Review of an antibody Fv against the sulfurtransferase TusA

The surface this Fv covers on TusA, a sulfurtransferase from Alphaproteobacteria, consists of two helical stretches and a loop. The loop carries a proline and leads into the first stretch, where leucines and a valine lie beside lysines. The second stretch presents proline, methionine and isoleucine, followed by an aspartate and a histidine.

Target sequence: MQGKQDAVNGVARVTENTLDLMGLKCPLPVLKTKKALSRLNAGAELTVQTTDPMAEIDIPHFCQEQGHTLVNKEKTETGHSFVIRKG

Starting design: VH: QVQLVQSGAEVKKPGSSVKVSCKASGGTLSNVIISWVRQAPGQGLEYLGYIVPTLGITNYNEKFKGRVTITADKSTSTAYMELSSLRSEDTAVYYCARSNYRYYLTDDDEEVWGQGTMVTVSS VL: DVVMTQSPLSLPVTLGQPASISCRSSQSEDEEFLHLFLNWFQQRPGQSPRRLIYKASNRASGVPDRFSGSGSGTDFTLKISRVEAEDVGVYYCMQILHLPPTFGQGTKLEIK

The two are predicted to dock like this:
């Protein structure tokens, strides 16, 4: 999922919002996800890539608690990729 | 009330292994982290590792160089810690502790410790 | 490993007087999150540890309100407003933000 747009010079561009958290272990993936989302406007989407098995539980729980939408969860070769829409 | 009851004291020779059990009564091992911590006589607390029993996920303190194995049996609500290649400096009280794995994301204040298991390693 | 440094290591206190224990983390990376993973424990003589404070400032269930925690970044404090005889023991801070979790050295509180 590509990132959401910012208007510049009257032309809207969709930018990719991707956060690479591969190799990081609990609790860092969810904390860094929270920080990345705090920099985004409501409705923006963030793609988060993880390898820690705990992230498969922590990130959906975080989304539910903080009012974000887990748009997609996909198994990857080494872990998971999550797409989160900021609430 | 959840309680953690640990197996009894053990006296071991250097080079052998010990396996300490930690049984949860009054509750299950669902949605928890079971941690193992030790305390040498007159010393502070040292973290060994944890298990998330529902997922089988473990994490070990690298200091122990693969000598620690932590397991859980959900059917008996019992976690185990095995320490191999014992040395005299492994003499300590070994504690298990249970907490909700989500406590750092919520206001969950429930944490329970076992009574401790004394392991003495001497020749 | 992250070193948690407590001060003082020995704390003699007169009954009814306040006590204060500091705890400092050696690791400043991600320090804005450390308060969410900073615990304080009490270990009375001959007993298992008991969690007093979690998330730096939240009292665990059943902990008297004379215990309070504060701090942010890498610096944290446990305070006892009026020390009582049952407060004798060793107090530990603990961080779980960076694996492995690590404890401070402990502060032995004694009645003088």
């Amino acid at each position: 999922m590509q990132g959401k747009q910012d208007a510049v010079n009257g032309v809207a561009r969709v930018t990719e919002n991707t956060l690479d958290l591969m190799g990081l272990k609990c609790p860092l993936p969810v904390l860094k996800t929270k920080k990345a989302l705090s920099r985004l406007n409501a409705g923006a989407e963030l793609t988060v890539q993880t390898t820690d098995p705990m992230a498969e539980i922590d990130i959906p729980h975080f989304c539910q608690e903080q009012g974000h939408t887990l748009v997609n969860k996909e198994k990857t070769e080494t872990g998971h990729s999550f797409v989160i829409r900021k609430g | 009330q959840v309680q953690l009851v640990q197996s009894g004291a053990e006296v071991k020779k250097p080079g052998s292994s010990v396996k300490v059990s930690c049984k949860a009564s009054g509750g299950t091992l669902s949605n928890v982290i079971i941690s193992w911590v030790r305390q040498a006589p007159g010393q502070g607390l040292e973290y060994l590792g944890y298990i998330v029993p529902t997922l089988g996920i473990t994490n070990y303190n690298e200091k122990f160089k693969g000598r620690v194995t932590i397991t859980a049996d959900k059917s008996t609500s019992t976690a185990y810690m095995e320490l191999s290649s014992l040395r005299s400096e492994d003499t300590a009280v070994y504690y298990c502790a249970r907490s909700n794995y989500r406590y750092y994301l919520t206001d969950d204040d429930e944490e329970v410790w076992g009574q401790g298991t004394m392991v003495t390693v001497s020749s | 490993d992250v070193v948690m440094t407590q001060s003082p290591l020995s704390l003699p206190v007169t009954l009814g007087q306040p006590a204060s224990i500091s705890c400092r983390s050696s690791q400043s990376e991600d320090e804005e999150f450390l308060h969410l993973f900073l615990n304080w424990f009490q270990q009375r003589p001959g007993q298992s540890p008991r969690r007093l404070i979690y998330k730096a400032s939240n009292r665990a269930s059943g902990v008297p309100d004379r215990f309070s925690g504060s701090g942010s970044g890498t610096d944290f404090t446990l305070k006892i407003s009026r020390v009582e005889a049952e407060d004798v023991g060793v107090y530990y801070c603990m961080q779980i933000l960076h694996l492995p979790p690590t404890f401070g050295q402990g502060t032995k509180l004694e009645i003088k």

All structures and binding changes described here are computed predictions, and none has been measured. HC and LC denote the binder's heavy and light chains, each numbered sequentially.

At the start, HC V52, L55, I57 and Y101 cover the hydrophobic patch of target P53, M54 and I57. HC R102, Y104 and L105 reach target H61, D58, P27 and V30. LC F33 and F37 meet target L31, while LC D30 and E32 form salt bridges with target K32 and K35. Each trial is made on the best design so far, the incumbent, and compared with it.

Trial 1, I to M at HC position 57, appears to have no effect on predicted binding. Methionine rests against target P53 and M54 as isoleucine does, suggesting that a flexible hydrophobic side chain can stand in for a branched one here. Nearby, HC Y101 loses contact with target I57. The starting design remains the incumbent.

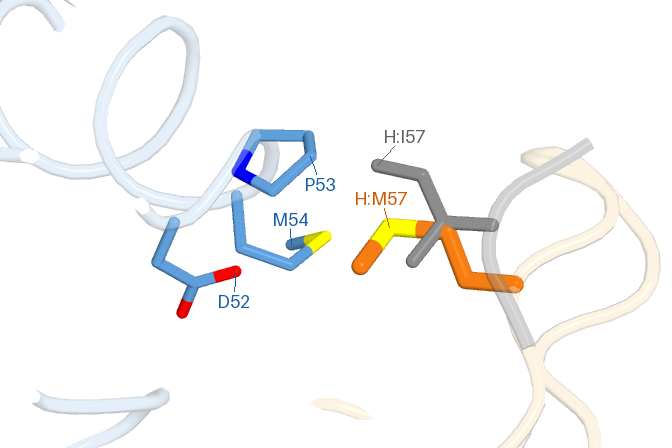
I to M at HC position 57 is shown with target D52, P53 and M54, with the old side chain gray, the new one orange and the target's residues blue. In every panel, a dashed line is a polar contact in that particular model; the discussion ignores those that don't recur across predictions.

Trial 2 is N to V at HC position 59, and its modelled affinity probably stays level with the incumbent's. Asparagine only grazes target K25, and valine makes no lasting contact, so little seems to be at stake at this edge. HC L55 picks up target M54 without evident benefit, and the mutation is not kept.

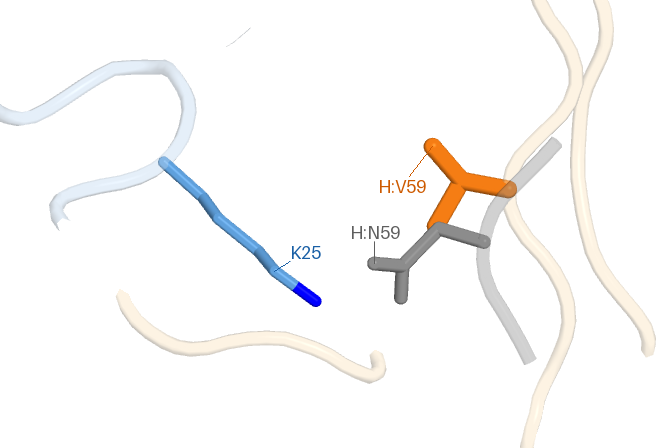
N to V at HC position 59 is shown beside target K25.

If L to W at LC position 97 is engineered into the binder, as in trial 3, the target is predicted to find it a far looser partner. This CDR-L3 leucine lightly touches target P27, L28 and L31. Tryptophan may be too bulky for the space, but the variant yields no reliable bound structure against which to check that idea. Leucine stays.

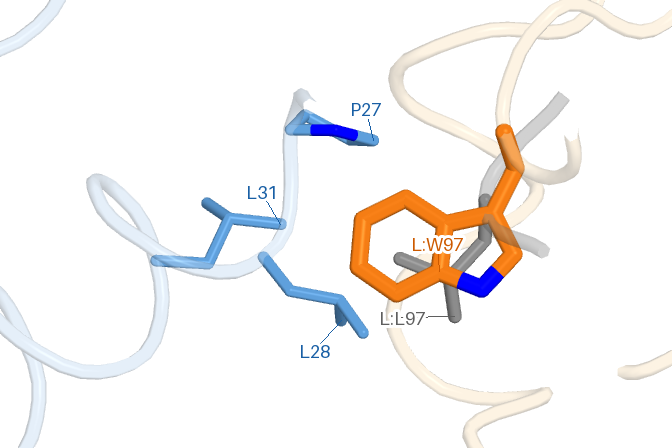
L to W at LC position 97 is shown with target P27, L28 and L31.

For trial 4, N to S at HC position 59, we'd expect binding on par with the incumbent's. The shorter serine gives up the faint contact with target K25 and finds no steady replacement. With polar and nonpolar substitutes faring alike, the position seems to contribute little. The incumbent is unchanged.

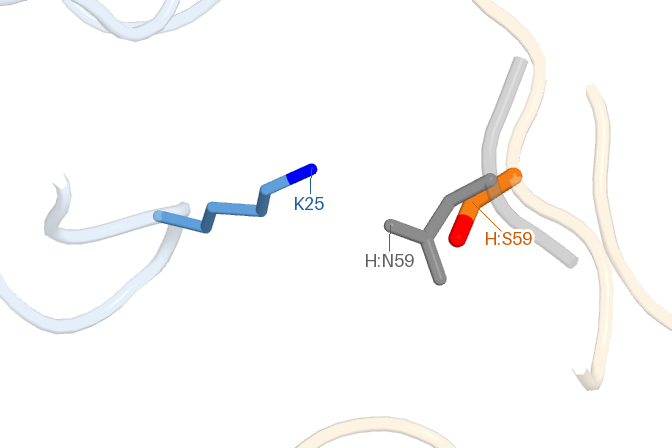
N to S at HC position 59 is shown beside target K25.

Trial 5, L to Y at HC position 55, appears to improve predicted binding. Both side chains lie against target I57 from CDR-H2, so the contacts alone do not explain the gain. One plausible reading is that a broad aromatic ring covers the isoleucine more fully than leucine can. This variant becomes the incumbent.

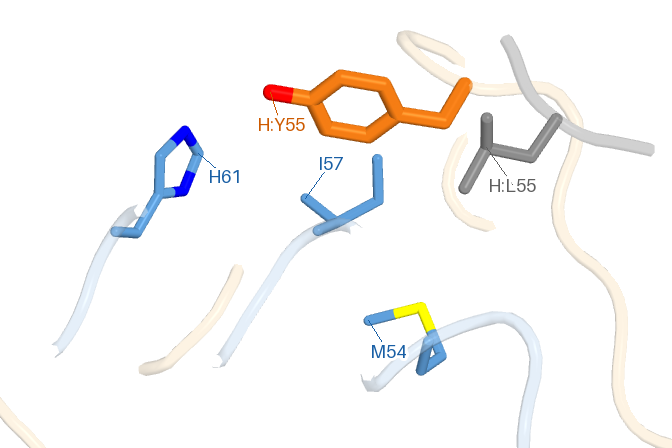
L to Y at HC position 55 is shown with target M54, I57 and H61.

Trial 6 combines V to T at HC position 52 with D to L at LC position 30, and its computed affinity probably sinks below the incumbent's. Threonine keeps valine's contact with target M54 but brings a hydroxyl to a nonpolar neighbour. The new LC leucine leans on target K32, losing aspartate's salt bridge to it and the contact with target L28. Elsewhere, HC L105 gains target F62, and LC E32 no longer nestles against target K35. Either mutation could account for the decline, and neither is kept.

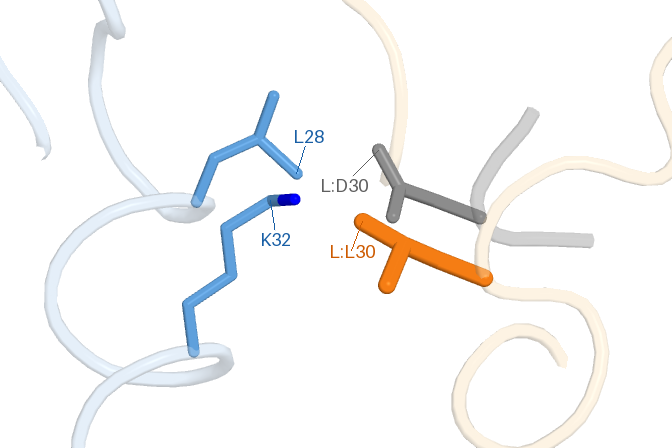
D to L at LC position 30 is shown with target L28 and K32.

With F to W at LC position 37 and H to E at LC position 98, trial 7 is predicted to give the target a looser partner. Tryptophan meets target P27 and L31 as phenylalanine does, but HC Y104 loses its contact with that proline, perhaps crowded by the larger ring. Glutamate gives up histidine's marginal contact with target L28. The two effects cannot be separated, and both mutations are dropped.

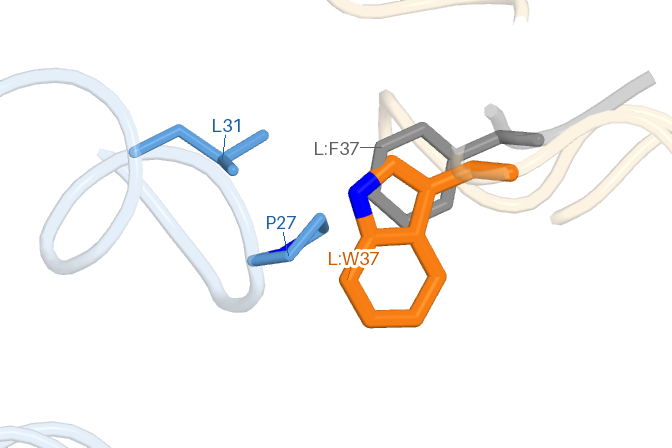
F to W at LC position 37 is shown with target P27 and L31.

For trial 8, F to L at LC position 37, we'd expect stronger binding than the incumbent's. This CDR-L1 residue keeps target P27 and lets go of target L31, while other contacts form around the interface. HC Y104 reaches target V30, LC F33 meets target K32, and HC Y101 hydrogen bonds to target H61. A smaller side chain may allow the neighbouring loops to settle closer. The mutation is carried forward alongside HC Y55.

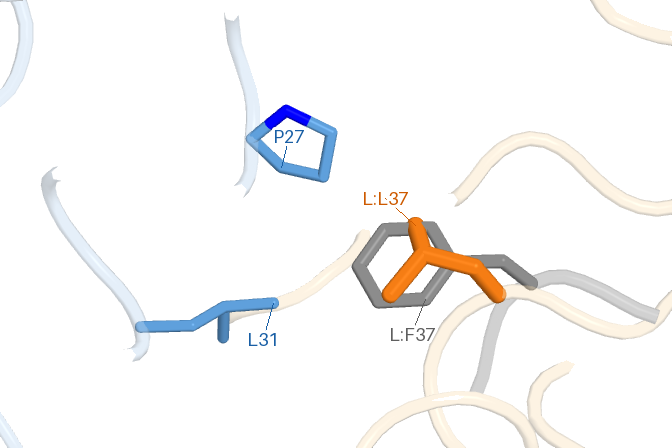
F to L at LC position 37 is shown with target P27 and L31.

Trial 9, I to Y at HC position 57 with L to P at LC position 37, appears to impair modelled binding. Tyrosine preserves the contact with target M54. Proline loses leucine's contact with target P27, although LC L36 now reaches target L31. Proline could distort the backbone, or the ring could fit poorly in CDR-H2, and this pairing cannot say which. The incumbent stands.

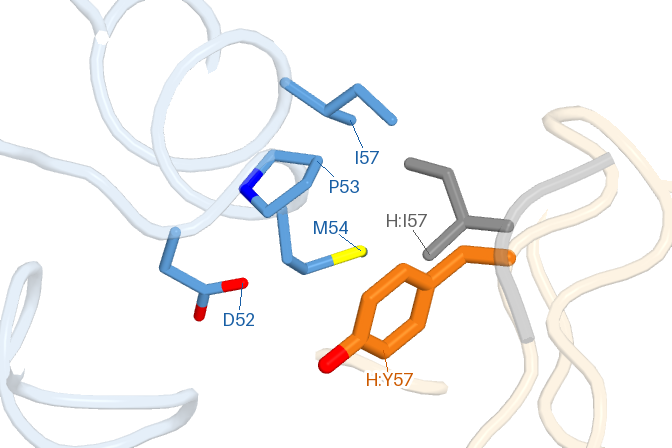
I to Y at HC position 57 is shown with target D52, P53, M54 and I57.

Trial 10 is R to F at HC position 102, whose predicted affinity probably stays level with the incumbent's. This CDR-H3 arginine lies along target H61 and forms a salt bridge with target E65. Phenylalanine keeps the histidine contact and adds target I57, but the salt bridge goes, as does the hydrogen bond from HC Y101 to target H61. Added nonpolar contact may offset the polar losses. Arginine is retained.

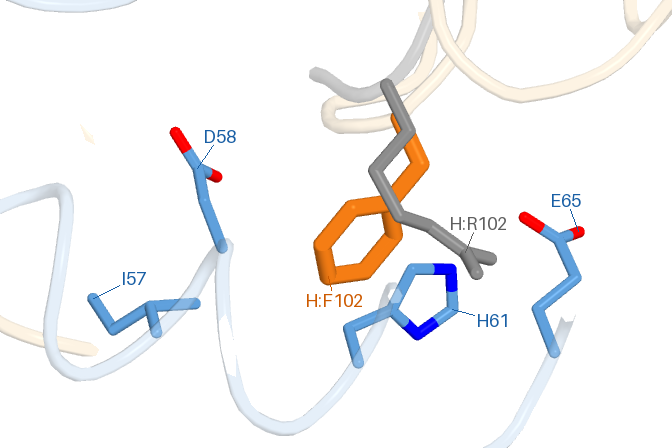
R to F at HC position 102 is shown with target I57, D58, H61 and E65.

If Y to R at HC position 101 and R to Y at HC position 102 are made together, as in trial 11, the target is expected to find the binder an essentially unchanged partner. HC position 101 trades contacts with target M54, I57 and H61 for a salt bridge to target D58. HC position 102 stays against target H61 but loses its bridge to target E65. The exchanges seem to balance, and the swap is not adopted.

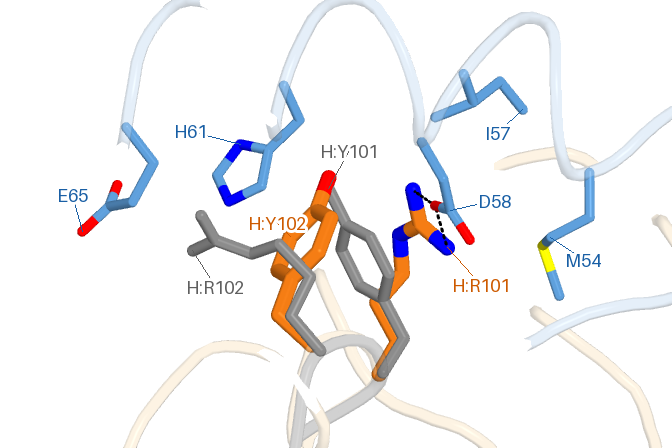
Y to R at HC position 101 and R to Y at HC position 102 are shown with target M54, I57, D58, H61 and E65.

For trial 12, Y to L at HC position 101 with I to S at LC position 96, we'd expect binding to be stronger than the incumbent's. Leucine only skims target M54 and gives up tyrosine's contacts with target I57 and H61. LC position 96 grazes target P27 before and after, and HC Y104 loses target C26.

The new interactions belong to HC R102, which leaves target E65, forms a salt bridge with target D58 and hydrogen bonds to target H61. Smaller side chains may give CDR-H3 room for this arrangement, though neither mutation can be credited alone. Both enter the incumbent.

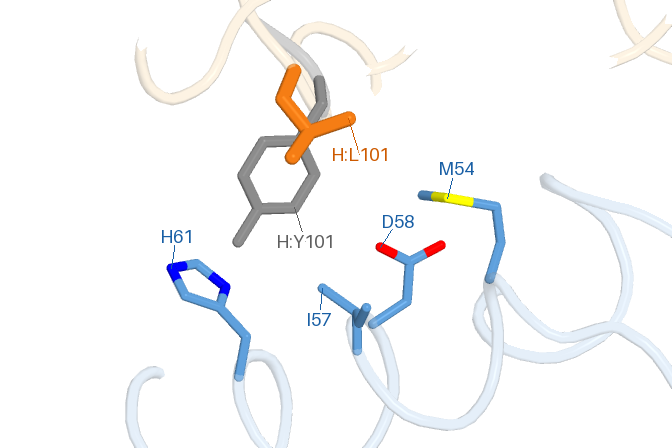
Y to L at HC position 101 is shown with target M54, I57, D58 and H61.

Trial 13, Y to P at HC position 104, appears to leave computed binding unchanged. Tyrosine spans target P27, V30 and L31, whereas proline keeps only the first. HC R102 also loses its hold on target D58, while HC L105 gains target F62. That gain may compensate, but the contacts do not fully explain the tolerance. Tyrosine stays.

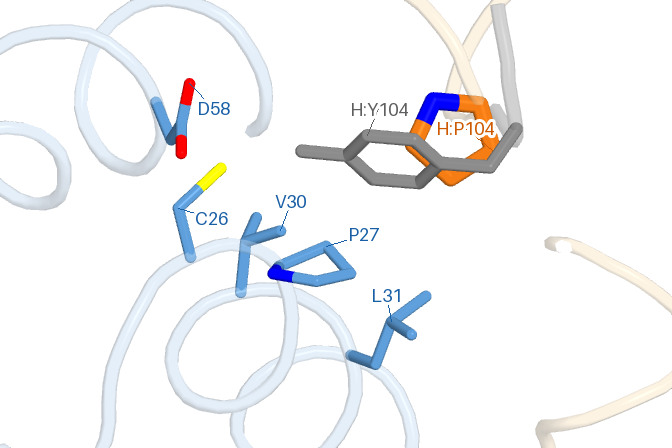
Y to P at HC position 104 is shown with target C26, P27, V30, L31 and D58.

Trial 14 is L to F at LC position 97, and its predicted affinity probably sinks far below the incumbent's. Leucine sits against target L28, and phenylalanine extends to target P27 and L31 as well. Touching more of the target need not mean fitting it better: the rigid ring may crowd this spot, as tryptophan might. The mutation is discarded.

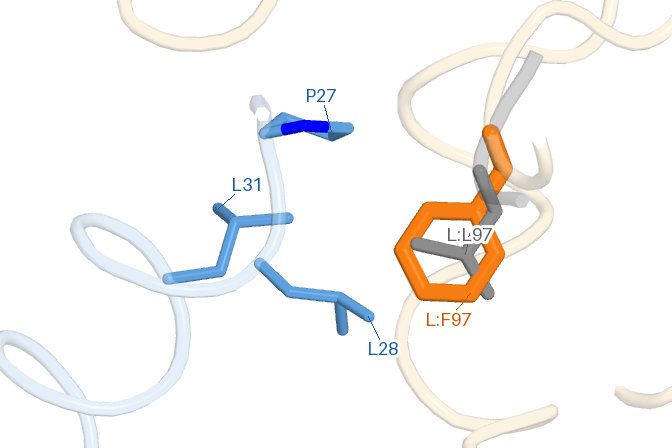
L to F at LC position 97 is shown with target P27, L28 and L31.

With R to L at HC position 102 and Y to A at HC position 104, trial 15 is predicted to give the target a partner about as tight as the incumbent. Leucine stays against target D58 and H61 without arginine's salt bridge or hydrogen bond, and alanine keeps only target P27. Meanwhile HC L101 gains target I57 and HC L105 gains target F62, so CDR-H3 may compensate by redistributing its nonpolar contacts. Neither mutation is kept.

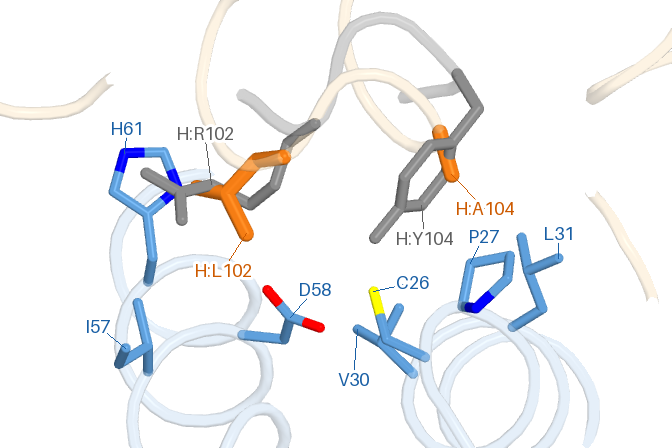
R to L at HC position 102 and Y to A at HC position 104 are shown with target C26, P27, V30, L31, I57, D58 and H61.

For trial 16, Y to I at HC position 55 with L to N at LC position 97, we'd expect much weaker binding than the incumbent's. Isoleucine still meets target I57, though without a ring. Asparagine replaces leucine's firm contact with target L28 by glancing ones with target P27, L28 and L31. A polar amide plausibly suits that hydrophobic patch poorly, but the lost tyrosine may also matter. The incumbent holds.

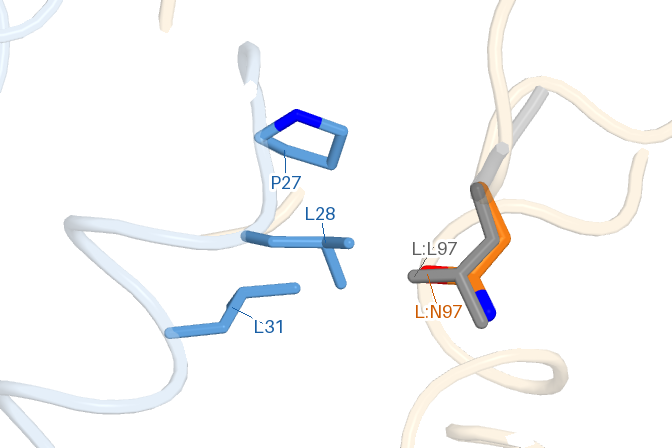
L to N at LC position 97 is shown with target P27, L28 and L31.

Trial 17, Y to L at HC position 55 with I to W at HC position 57, appears to impair predicted binding severely. Leucine keeps target I57, and tryptophan keeps target P53 and M54. However, HC R102 loses its salt bridge to target D58, and HC Y104 loses target L31. Reversing trial 5 probably costs something, and the bulky tryptophan may shift the heavy chain, but their shares are unknown. Neither is carried forward.

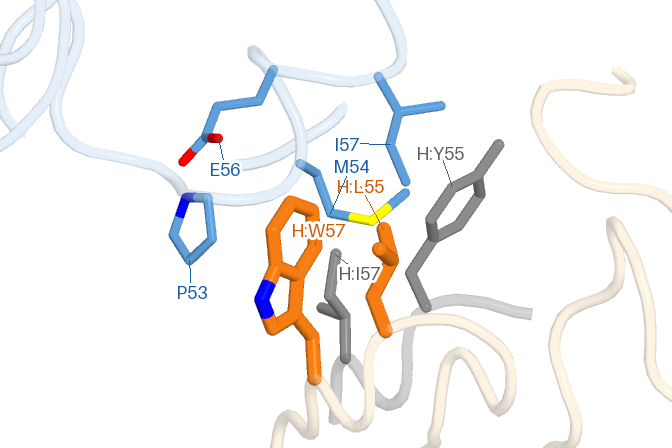
Y to L at HC position 55 and I to W at HC position 57 are shown with target P53, M54, E56 and I57.

The best design overall is the trial 12 variant, which is predicted to bind far better than the start and has a confidently modelled interface. It carries L to Y at HC position 55, Y to L at HC position 101, F to L at LC position 37 and I to S at LC position 96.

Final design: VH: QVQLVQSGAEVKKPGSSVKVSCKASGGTLSNVIISWVRQAPGQGLEYLGYIVPTYGITNYNEKFKGRVTITADKSTSTAYMELSSLRSEDTAVYYCARSNLRYYLTDDDEEVWGQGTMVTVSS VL: DVVMTQSPLSLPVTLGQPASISCRSSQSEDEEFLHLLLNWFQQRPGQSPRRLIYKASNRASGVPDRFSGSGSGTDFTLKISRVEAEDVGVYYCMQSLHLPPTFGQGTKLEIK

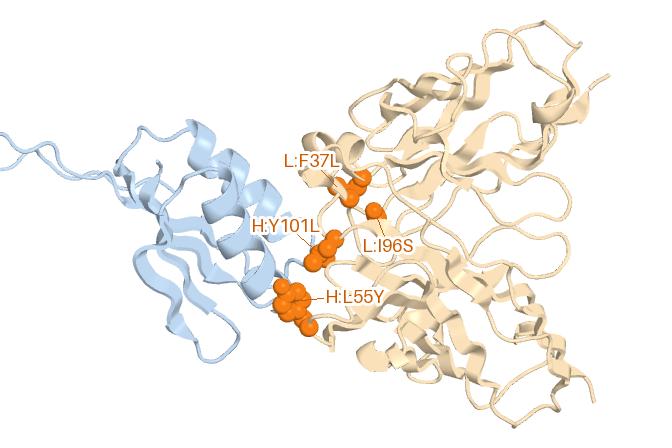
The final complex is shown with the target pale blue, the binder pale orange and the side chains that differ from the start as orange spheres.

Around target P27, L28 and L31, the predictions favor medium-sized aliphatic side chains, with leucine at LC positions 37 and 97. Aromatic rings fare worse at both, and far worse at LC position 97. Proline at LC position 37 and asparagine at LC position 97 are also suspect, though each is tried only with another mutation. LC F33 and L36 add hydrophobic cover over target L31, while the acidic LC D30 and E32 pair with target K32 and K35 and seem worth preserving.

Over target P53, M54 and I57, the predictions favor tyrosine at HC position 55, flanked by modest hydrophobic residues: valine at HC position 52 and isoleucine or methionine at HC position 57. Rings at the latter appear only in paired mutations that lose ground. HC position 59 offers little, and CDR-H3 is comparatively tolerant, even though HC Y104 and L105 cover target P27, V30 and L31. The favored arrangement combines HC L101 and LC S96 with HC R102 against target D58 and H61, but nonpolar residues at HC position 102 can do about as well. Above all, the predictions favor keeping the light chain's fit around target P27 hydrophobic and free of added bulk.